The target was a DUF192 domain-containing protein from Spiroplasma, possibly a single domain of the full protein.

Target sequence: MGLVKKFKGVVNFMSDSKKVQKKRVDENKVYQLVINNQIKDINIRNIKTIKQKFNALILKEKFNHTIGFRFLGLKGFNSFGFKYEVDLIFCDKKYQVIETYSSFLPNKVTEHHSNAVIIFVLAKHSIKYLNIKLNDLIKITKY

Starting minibinder, 81 residues: SMEKNMAESIKWLIKRNGPKNGKELVELLNDVFDFGFSEKEKKEIVSKSKDKKDVLKKILKKAFKNKPEVYKELLKLLFGQ

This is the structural model for those sequences.
Amino acid sequence: MGLVKKFKGVVNFMSDSKKVQKKRVDENKVYQLVINNQIKDINIRNIKTIKQKFNALILKEKFNHTIGFRFLGLKGFNSFGFKYEVDLIFCDKKYQVIETYSSFLPNKVTEHHSNAVIIFVLAKHSIKYLNIKLNDLIKITKY
Amino acid sequence: SMEKNMAESIKWLIKRNGPKNGKELVELLNDVFDFGFSEKEKKEIVSKSKDKKDVLKKILKKAFKNKPEVYKELLKLLFGQ
């Protein structure tokens, strides 16, 4: 109990000084993952704020392989407060994969990738299952 | 501990990514750790700092302004203070 509460306090603290108003429509929208123009049976939700990341991933139960998250505007990632490993896919402004992290451990950080504009967080083993490789084109469907 | 993991991550990142100046250092840490600093806040940290060490201290002070014990522990782990 004390350790879990301490982790929550640190993570919440890192977001406390910011009020980020987000569009309600984006929060409820679900998209499908598209790899090299092929729609995959994986539902993607956009994450734009630290609060959304906390509510989706921090101190949460493992999500299944049909669910993933798309982070906008970050060039590096941290898994502080995660309870399970995830797969990370970094994409540039041309939607191309520039870096992957398979089975990324909790409480770790990635490098800062200056060309990254999008980070996908998928269930552990998704990179292998979907055969995601550098230079693959990864997008989401529109509504 | 979370503070120990965070301090080691900061050291690793600075060594690995090699920020050349205070601006690059604040961008690096803000992006990786999700501190959520505005462009104005980032500029203030850089402009009010003497060197990269001072930038790092100000980043942590601002990020953990509501958790002074975390800030103090991070300074101890990073600088022996």
């Amino acid at each position: 109990m004390g350790l879990v509460k301490k982790f929550k306090g640190v993570v919440n603290f890192m977001s406390d000084s910011k009020k980020v108003q987000k569009k309600r429509v984006d929060e409820n929208k679900v998209y499908q993952l598209v790899i090299n123009n092929q729609i995959k049976d994986i539902n993607i939700r956009n994450i734009k704020t630290i609060k959304q990341k906390f509510n989706a991933l921090i101190l949460k139960e493992k999500f299944n392989h049909t669910i993933g998250f798309r982070f906008l505007g970050l060039k590096g990632f941290n898994s502080f407060g995660f309870k399970y490993e995830v797969d990370l896919i970094f994409c540039d402004k041309k939607y191309q994969v520039i870096e992957t992290y398979s089975s990324f451990l909790p409480n770790k950080v990635t490098e800062h990738h200056s060309n990254a504009v999008i980070i996908f967080v998928l269930a552990k083993h998704s990179i292998k299952y979907l055969n995601i490789k550098l230079n693959d084109l990864i997008k989401i469907t529109k509504y | 501990s979370m503070e120990k993991n965070m301090a080691e991550s900061i050291k690793w990142l600075i060594k690995r990514n090699g920020p050349k100046n205070g601006k690059e250092l604040v961008e690096l840490l803000n992006d990786v750790f999700d501190f959520g600093f505005s462009e104005k806040e980032k500029k203030e940290i850089v402009s009010k700092s003497k060197d990269k060490k001072d930038v790092l201290k100000k980043i942590l002070k601002k990020a953990f302004k509501n958790k002074p014990e975390v800030y103090k522990e991070l300074l101890k782990l990073l600088f022996g203070q």

The site centered on two target loop segments, G76 to F80 and V109 to H112. Helices 1 and 2 of the starting binder surrounded target V109 with S9, W12, L13, V32 and F33. Beside this largely nonpolar cluster, binder R16 formed a salt bridge with target E111, and binder D31 hydrogen-bonded to target H112.

All structures and outcomes here were computed, and none was measured in an experiment. Mutations always refer to the binder, and each variant was compared with the incumbent, the best design up to that point.

## Variant 1

N5W+V32F was far less likely to bind than the starting design, by the model. Binder V32 had nestled against target G76, V109 and H112, while binder N5 had only grazed target F80 and N107. The variant could not be placed reliably. An aromatic ring may have overfilled the space at position 32, although the bulky tryptophan could also have interfered.

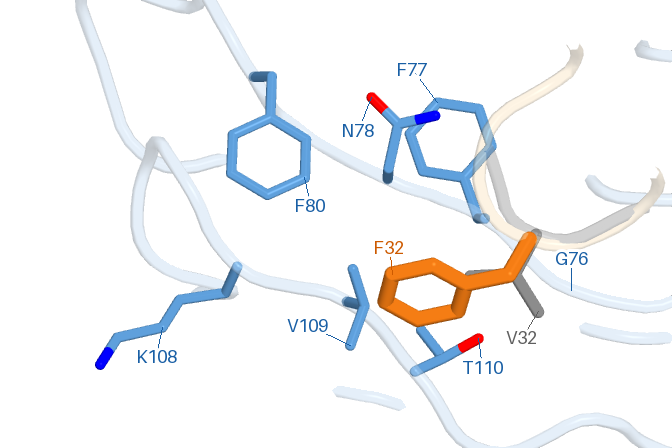
V32F overlaid on the earlier pose, with the old side chain gray, the new one orange, and target residues including G76, N78 and V109 blue. In every panel, a dashed line is a polar contact in that particular model; the text goes by what most predictions agree on, which may be fewer bonds.

## Variant 2

The calculation strongly disfavored W12K+F64E. Binder W12, on helix 1, had lain across target V109, T110 and E111, whereas binder F64, on helix 4, had no consistent partner. No dependable complex emerged. Lysine lacks the broad face of tryptophan, and a charge at position 64 might separately have disturbed the binder's fold.

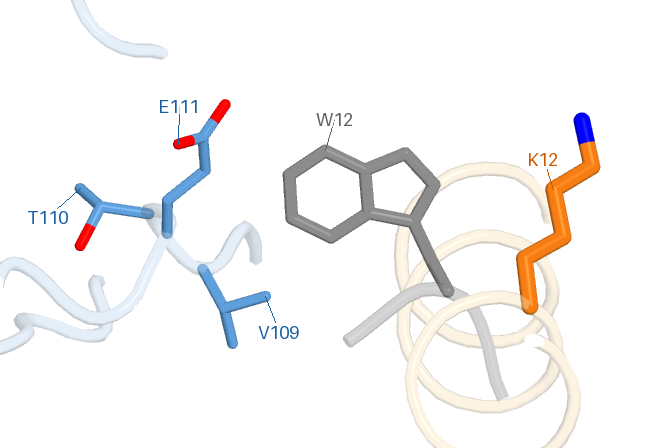
W12K superimposed on the earlier pose beside target V109, T110 and E111.

## Variant 3

N5D+V32I was predicted to bind more tightly and became the incumbent. Binder D5 settled against target F80 and N107, which asparagine had only brushed. Binder I32 kept valine's contacts, including the backbone hydrogen bond to target N78. Elsewhere, binder M6 reached target F80, and binder N17 lost its hold on target H112. Closer packing along helix 1 or isoleucine's extra carbon could explain the gain, but neither mutation was tested alone.

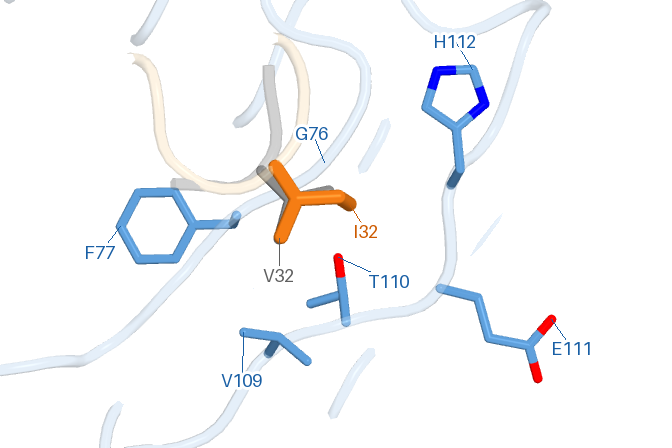
V32I among target G76, V109 and H112.

## Variant 4

With F35W+K65R, predicted binding was weaker. Both mutations lay in binder loops. Where F35 had skimmed target S17, tryptophan packed against target M14 and made hydrogen bonds with target F13 and S17. Binder R65 gained a glancing contact with target D16 and S17, and binder N17 recovered target H112. These added contacts did not explain the decline.

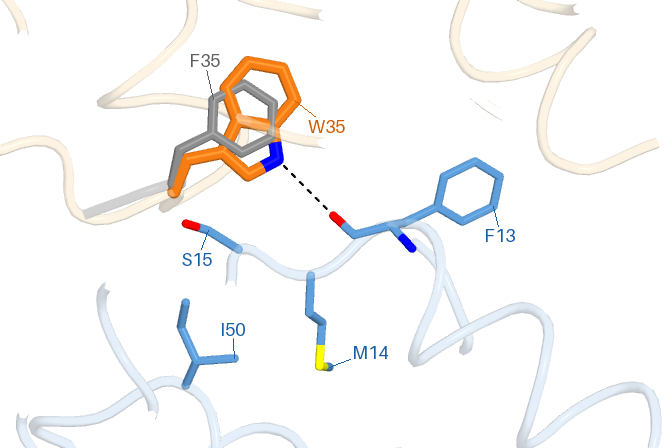
F35W near target F13, M14 and I50.

## Variant 5

E3D+R16L, both in helix 1, was disfavored by the calculation. Binder position 3 had no stable target contact with either residue. Leucine at 16 still touched target E111 but could not replace arginine's salt bridge, and the binder shifted. Losing that charge pair was the likelier cause.

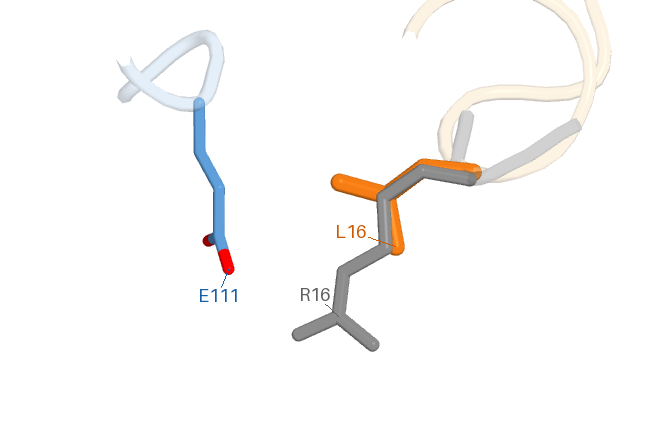
R16L beside target E111.

## Variant 6

By the model, D31L+F64G was much less likely to bind. Binder D31 had hydrogen-bonded to target H112, and in this incumbent binder F64 rested against target F13. The variant's placement was uncertain. Leucine's side chain cannot form that hydrogen bond, while glycine removes the ring and tends to destabilize helices, so either mutation could have hurt.

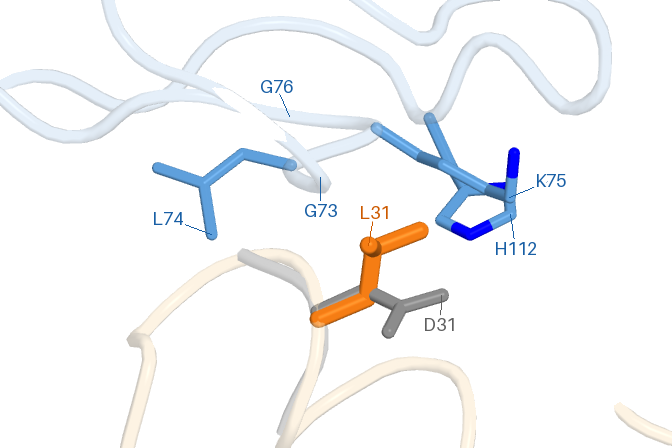
D31L laid over the earlier pose near target K75, G76 and H112.

## Variant 7

I32Y+F64Y was predicted to bind far more weakly. Binder I32 had fitted among target G76, V109 and H112, and binder F64 had met target F13, but the variant had no trustworthy pose. This second setback involving a ring at 32 suggested limited room there, though the new hydroxyl at 64 remained another explanation.

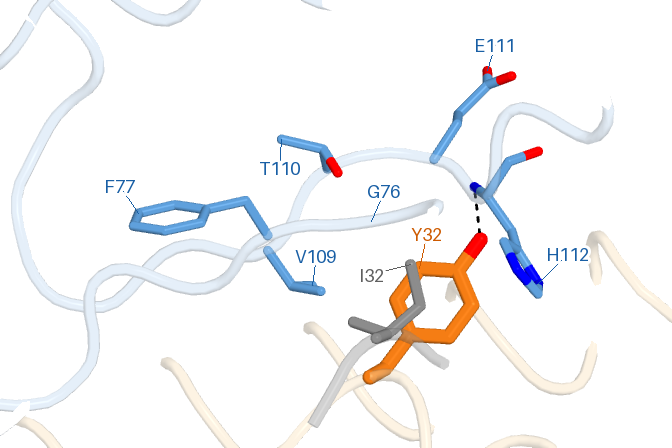
I32Y with target G76, F77, V109 and H112.

## Variant 8

M2I+L13M lowered the modelled likelihood of binding. On helix 1, binder position 2 exchanged target V10 for F7, while position 13 stayed against target V109. Binder D34 gained a salt bridge to target K53 and a hydrogen bond to target N78. The altered side-chain shapes may have fitted less well, but the contacts offered no clear cause.

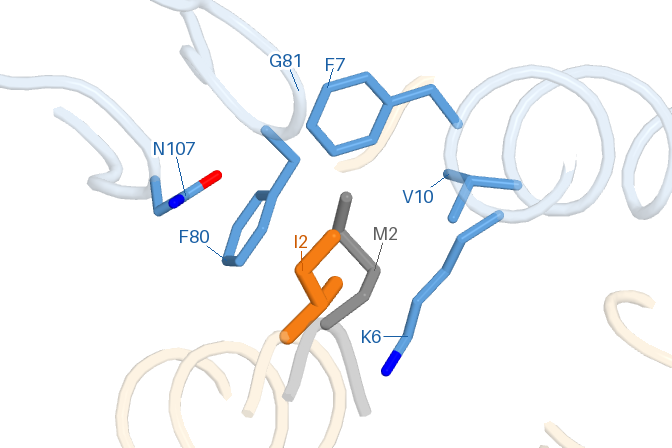
M2I near target F7, V10 and F80.

## Variant 9

The calculation disfavored M2K+K65H. Binder position 2 left target V10 for F13 and M14, the pose moved, and binder V70 picked up target M14. Binder position 65 still had no lasting contact. Lysine may have been poorly suited to methionine's former surroundings, prompting the rearrangement.

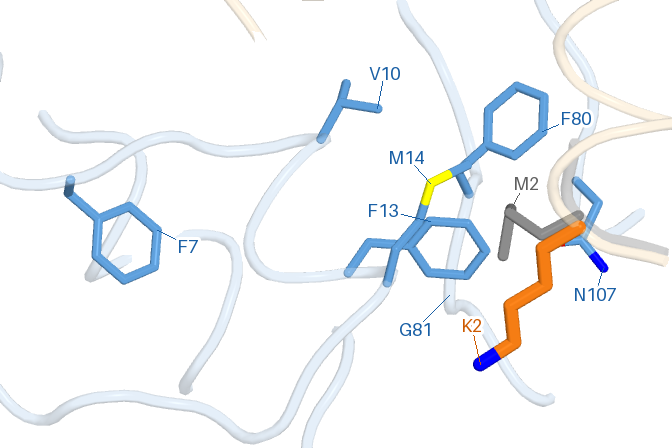
M2K with target V10, F13 and M14.

## Variant 10

Predicted binding fell sharply with I32N+F35L, and no reliable arrangement was found. Binder F35 had made only marginal contact with target S17, whereas binder I32 had sat against target G76, V109 and H112. Burying a polar amide there was plausibly costly, although the loop may also have needed its phenylalanine.

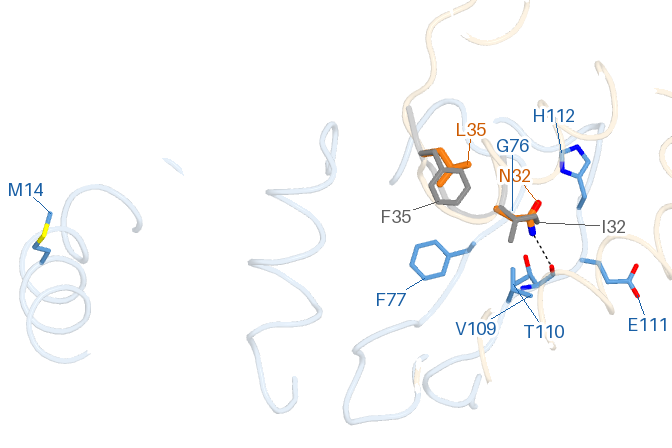
I32N+F35L with target M14, G76, V109 and H112.

## Variant 11

L13Q+A63R was strongly disfavored by the calculation. Binder L13 had helped cover target V109, and binder A63, on helix 4, had no regular target contact. The new contacts could not be assigned with confidence. Glutamine may have spoiled the nonpolar cluster, with the long, charged arginine a possible further burden.

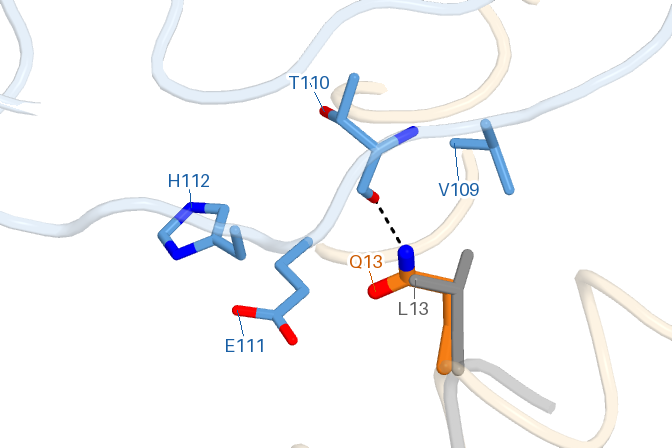
L13Q beside target V109 through H112.

## Variant 12

R16K+F64L was far less likely to bind, by the model, and gave no convincing pose. Binder R16 had paired with target E111, and binder F64 with target F13. Because lysine preserves the positive charge while leucine gives up the aromatic ring, F64L seemed the more probable cause.

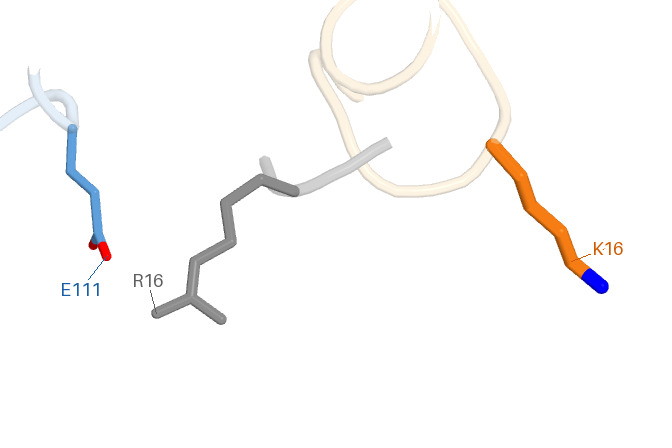
R16K placed on the earlier pose next to target E111.

## Variant 13

R16K+V26I was favored by the calculation and became the incumbent. Binder K16 kept the salt bridge to target E111 and also packed against it. Binder position 26, on helix 2, had no steady contact before or after. Binder D31 gained backbone-to-backbone hydrogen bonds with target K75 and G76, and binder F33 reached target N78.

Either mutation might have improved the seating of helix 2. Since lysine was acceptable here, the result also pointed to F64L as the problem in variant 12.

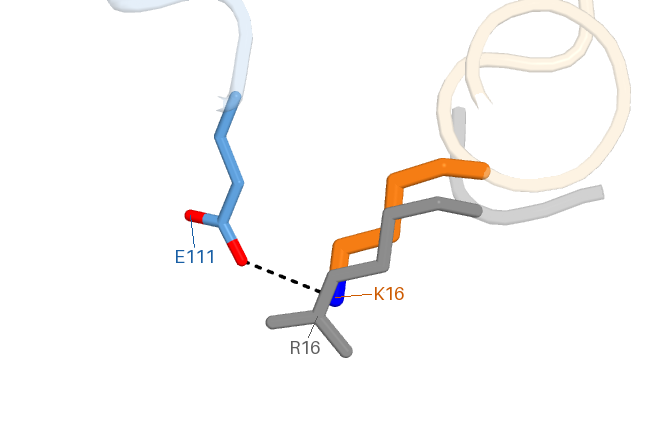
R16K alongside target E111.

## Variant 14

F35V+G36S was predicted to bind much more weakly. In the loop after helix 2, binder F35 had by now settled on target F13, and binder G36 lightly touched target S17. The variant's position was unresolved. Valine may have been too short to keep the packing, or serine may have restricted a turn that glycine allowed.

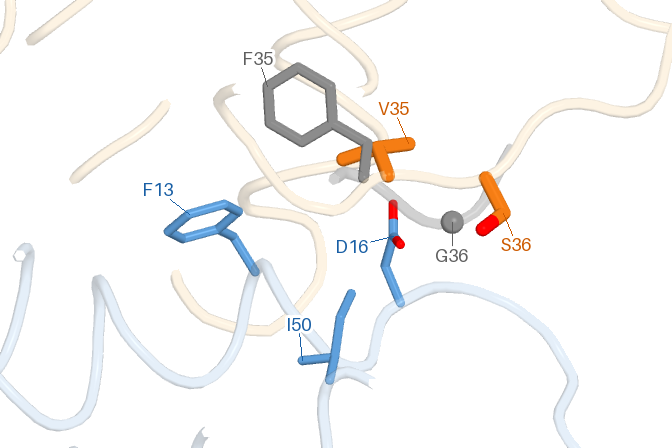
F35V+G36S overlaid on the earlier pose near target F13, D16 and I50.

## Variant 15

F37Y+A63E left predicted binding essentially unchanged, and the incumbent stayed. Binder loop position 37 had no persistent target contact with either ring. Binder A63 had touched target F13, and glutamate lost that contact, suggesting that the small alanine patch contributed little.

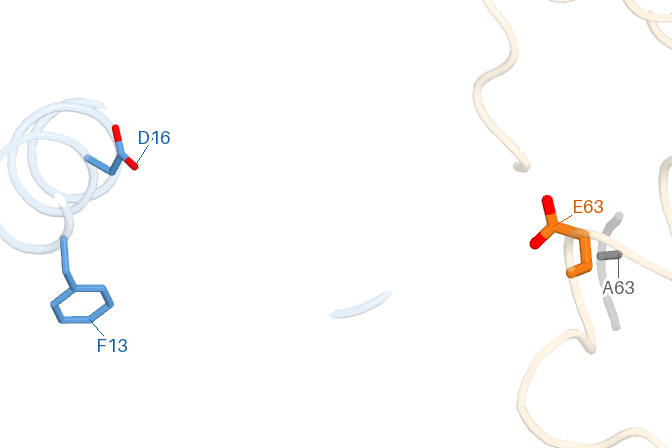
A63E near target F13 and D16.

## Variant 16

The model made F37V+F64L far less likely to bind and could not dock it with confidence. Binder F37 had no regular target partner, but binder F64 had lain against target F13. A second large loss with F64L supported a need for phenylalanine there, though shrinking residue 37 could have damaged the binder's own packing.

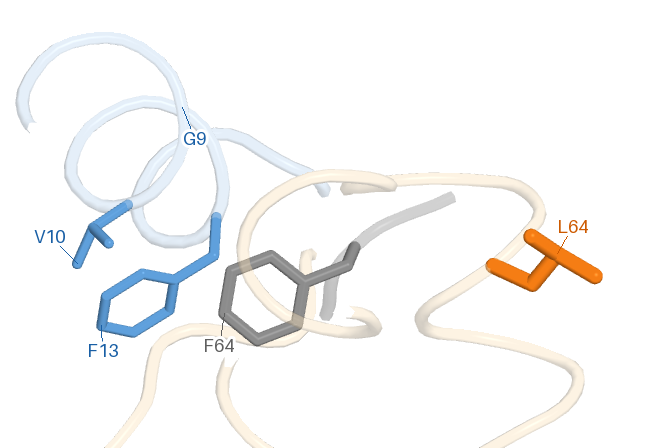
F64L superimposed on the earlier pose with target G9, V10 and F13.

## Variant 17

M2D+E27K was predicted to bind more tightly, and both mutations were carried forward. Binder M2 had packed against target F7, V10 and F80. Aspartate kept target V10 and added a salt bridge to target K8 and a hydrogen bond to target N107. Binder E3 and M6 also reached target V10, and binder E41 paired with target K19.

The new polar contacts made M2D the more direct explanation. Binder position 27, on helix 2, had no stable target contact in either form, but its charge reversal could have helped indirectly.

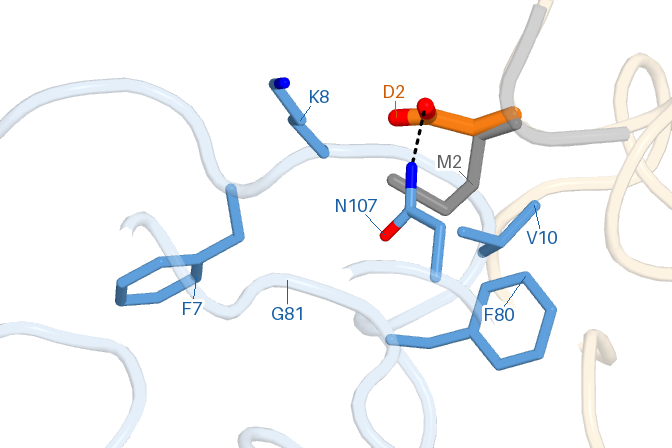
M2D among target K8, V10, F80 and N107.

## Variant 18

M6Y+I32V was about as likely to bind as the incumbent, by the model, and was not kept. Tyrosine preserved methionine's contacts with target V10 and F80. Valine lost target H112 but retained target G76, V109 and the backbone bond to N78. Binder D34 gained polar links to target K53 and N78, while binder D2 and D5 lost contacts with target N107 and binder F33 left target N78. These changes may have roughly cancelled.

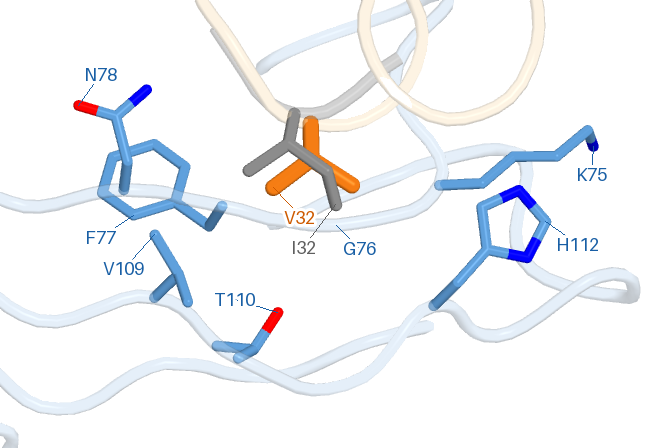
I32V with target G76, N78, V109 and H112.

## Variant 19

The calculation heavily disfavored F33Y+K67L. Binder Y33 touched target N78, F80 and V109, as phenylalanine had, while binder loop residue 67 moved from target N12 to K6 and G9. The pose changed, and binder D2, E3 and M6 all came away from target V10. That loss may explain the decline, but either the added hydroxyl or the loop leucine could have triggered it.

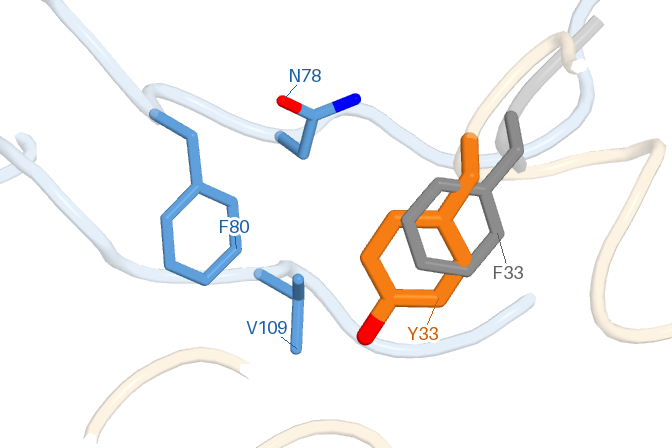
F33Y beside target N78, F80 and V109.

## The best design

Variant 17 was the best overall. It carried M2D+N5D+R16K+V26I+E27K+V32I, had a confidently modelled interface, and was predicted to bind far more tightly than the starting design.

Final sequence: SDEKDMAESIKWLIKKNGPKNGKELIKLLNDIFDFGFSEKEKKEIVSKSKDKKDVLKKILKKAFKNKPEVYKELLKLLFGQ

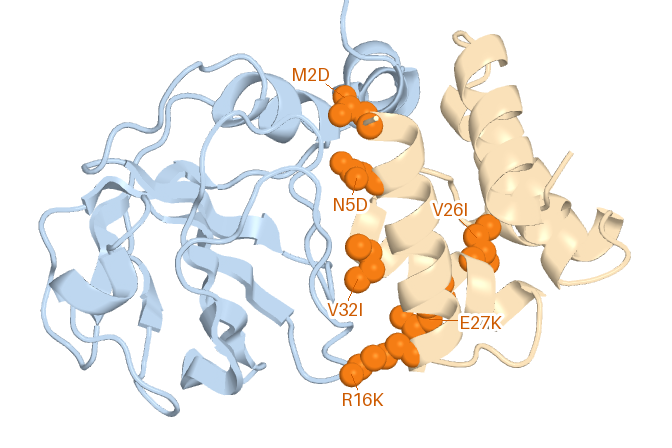
The final complex, with the target pale blue, the binder pale orange, and side chains that differ from the start as orange spheres.

## What the target wants

The predictions favored a nonpolar cluster around target V109, built from binder W12, L13, I32 and F33. Position 32 suited a compact, branched side chain, either isoleucine or valine. A second patch set binder F35 and F64 against target F13, and every variant that replaced either phenylalanine was disfavored. Binder position 6 accepted methionine or tyrosine against target V10 and F80.

Around these patches, the calculation favored complementary polar groups: aspartate at binder position 2 for target K8 and N107, a positive charge at 16 for target E111, and aspartate at 31 for target H112. Binder D5 lay against target F80 and N107, and backbone hydrogen bonds tied the end of helix 2 to target K75, G76 and N78.

The predictions argued against aromatic or polar residues at binder position 32, polar replacements at 12 and 13, leucine at 16 or 31, lysine at 2 and possibly tyrosine at 33. Extra contacts alone did not guarantee a better prediction. Because every variant carried two mutations, these single-position preferences remained inferences.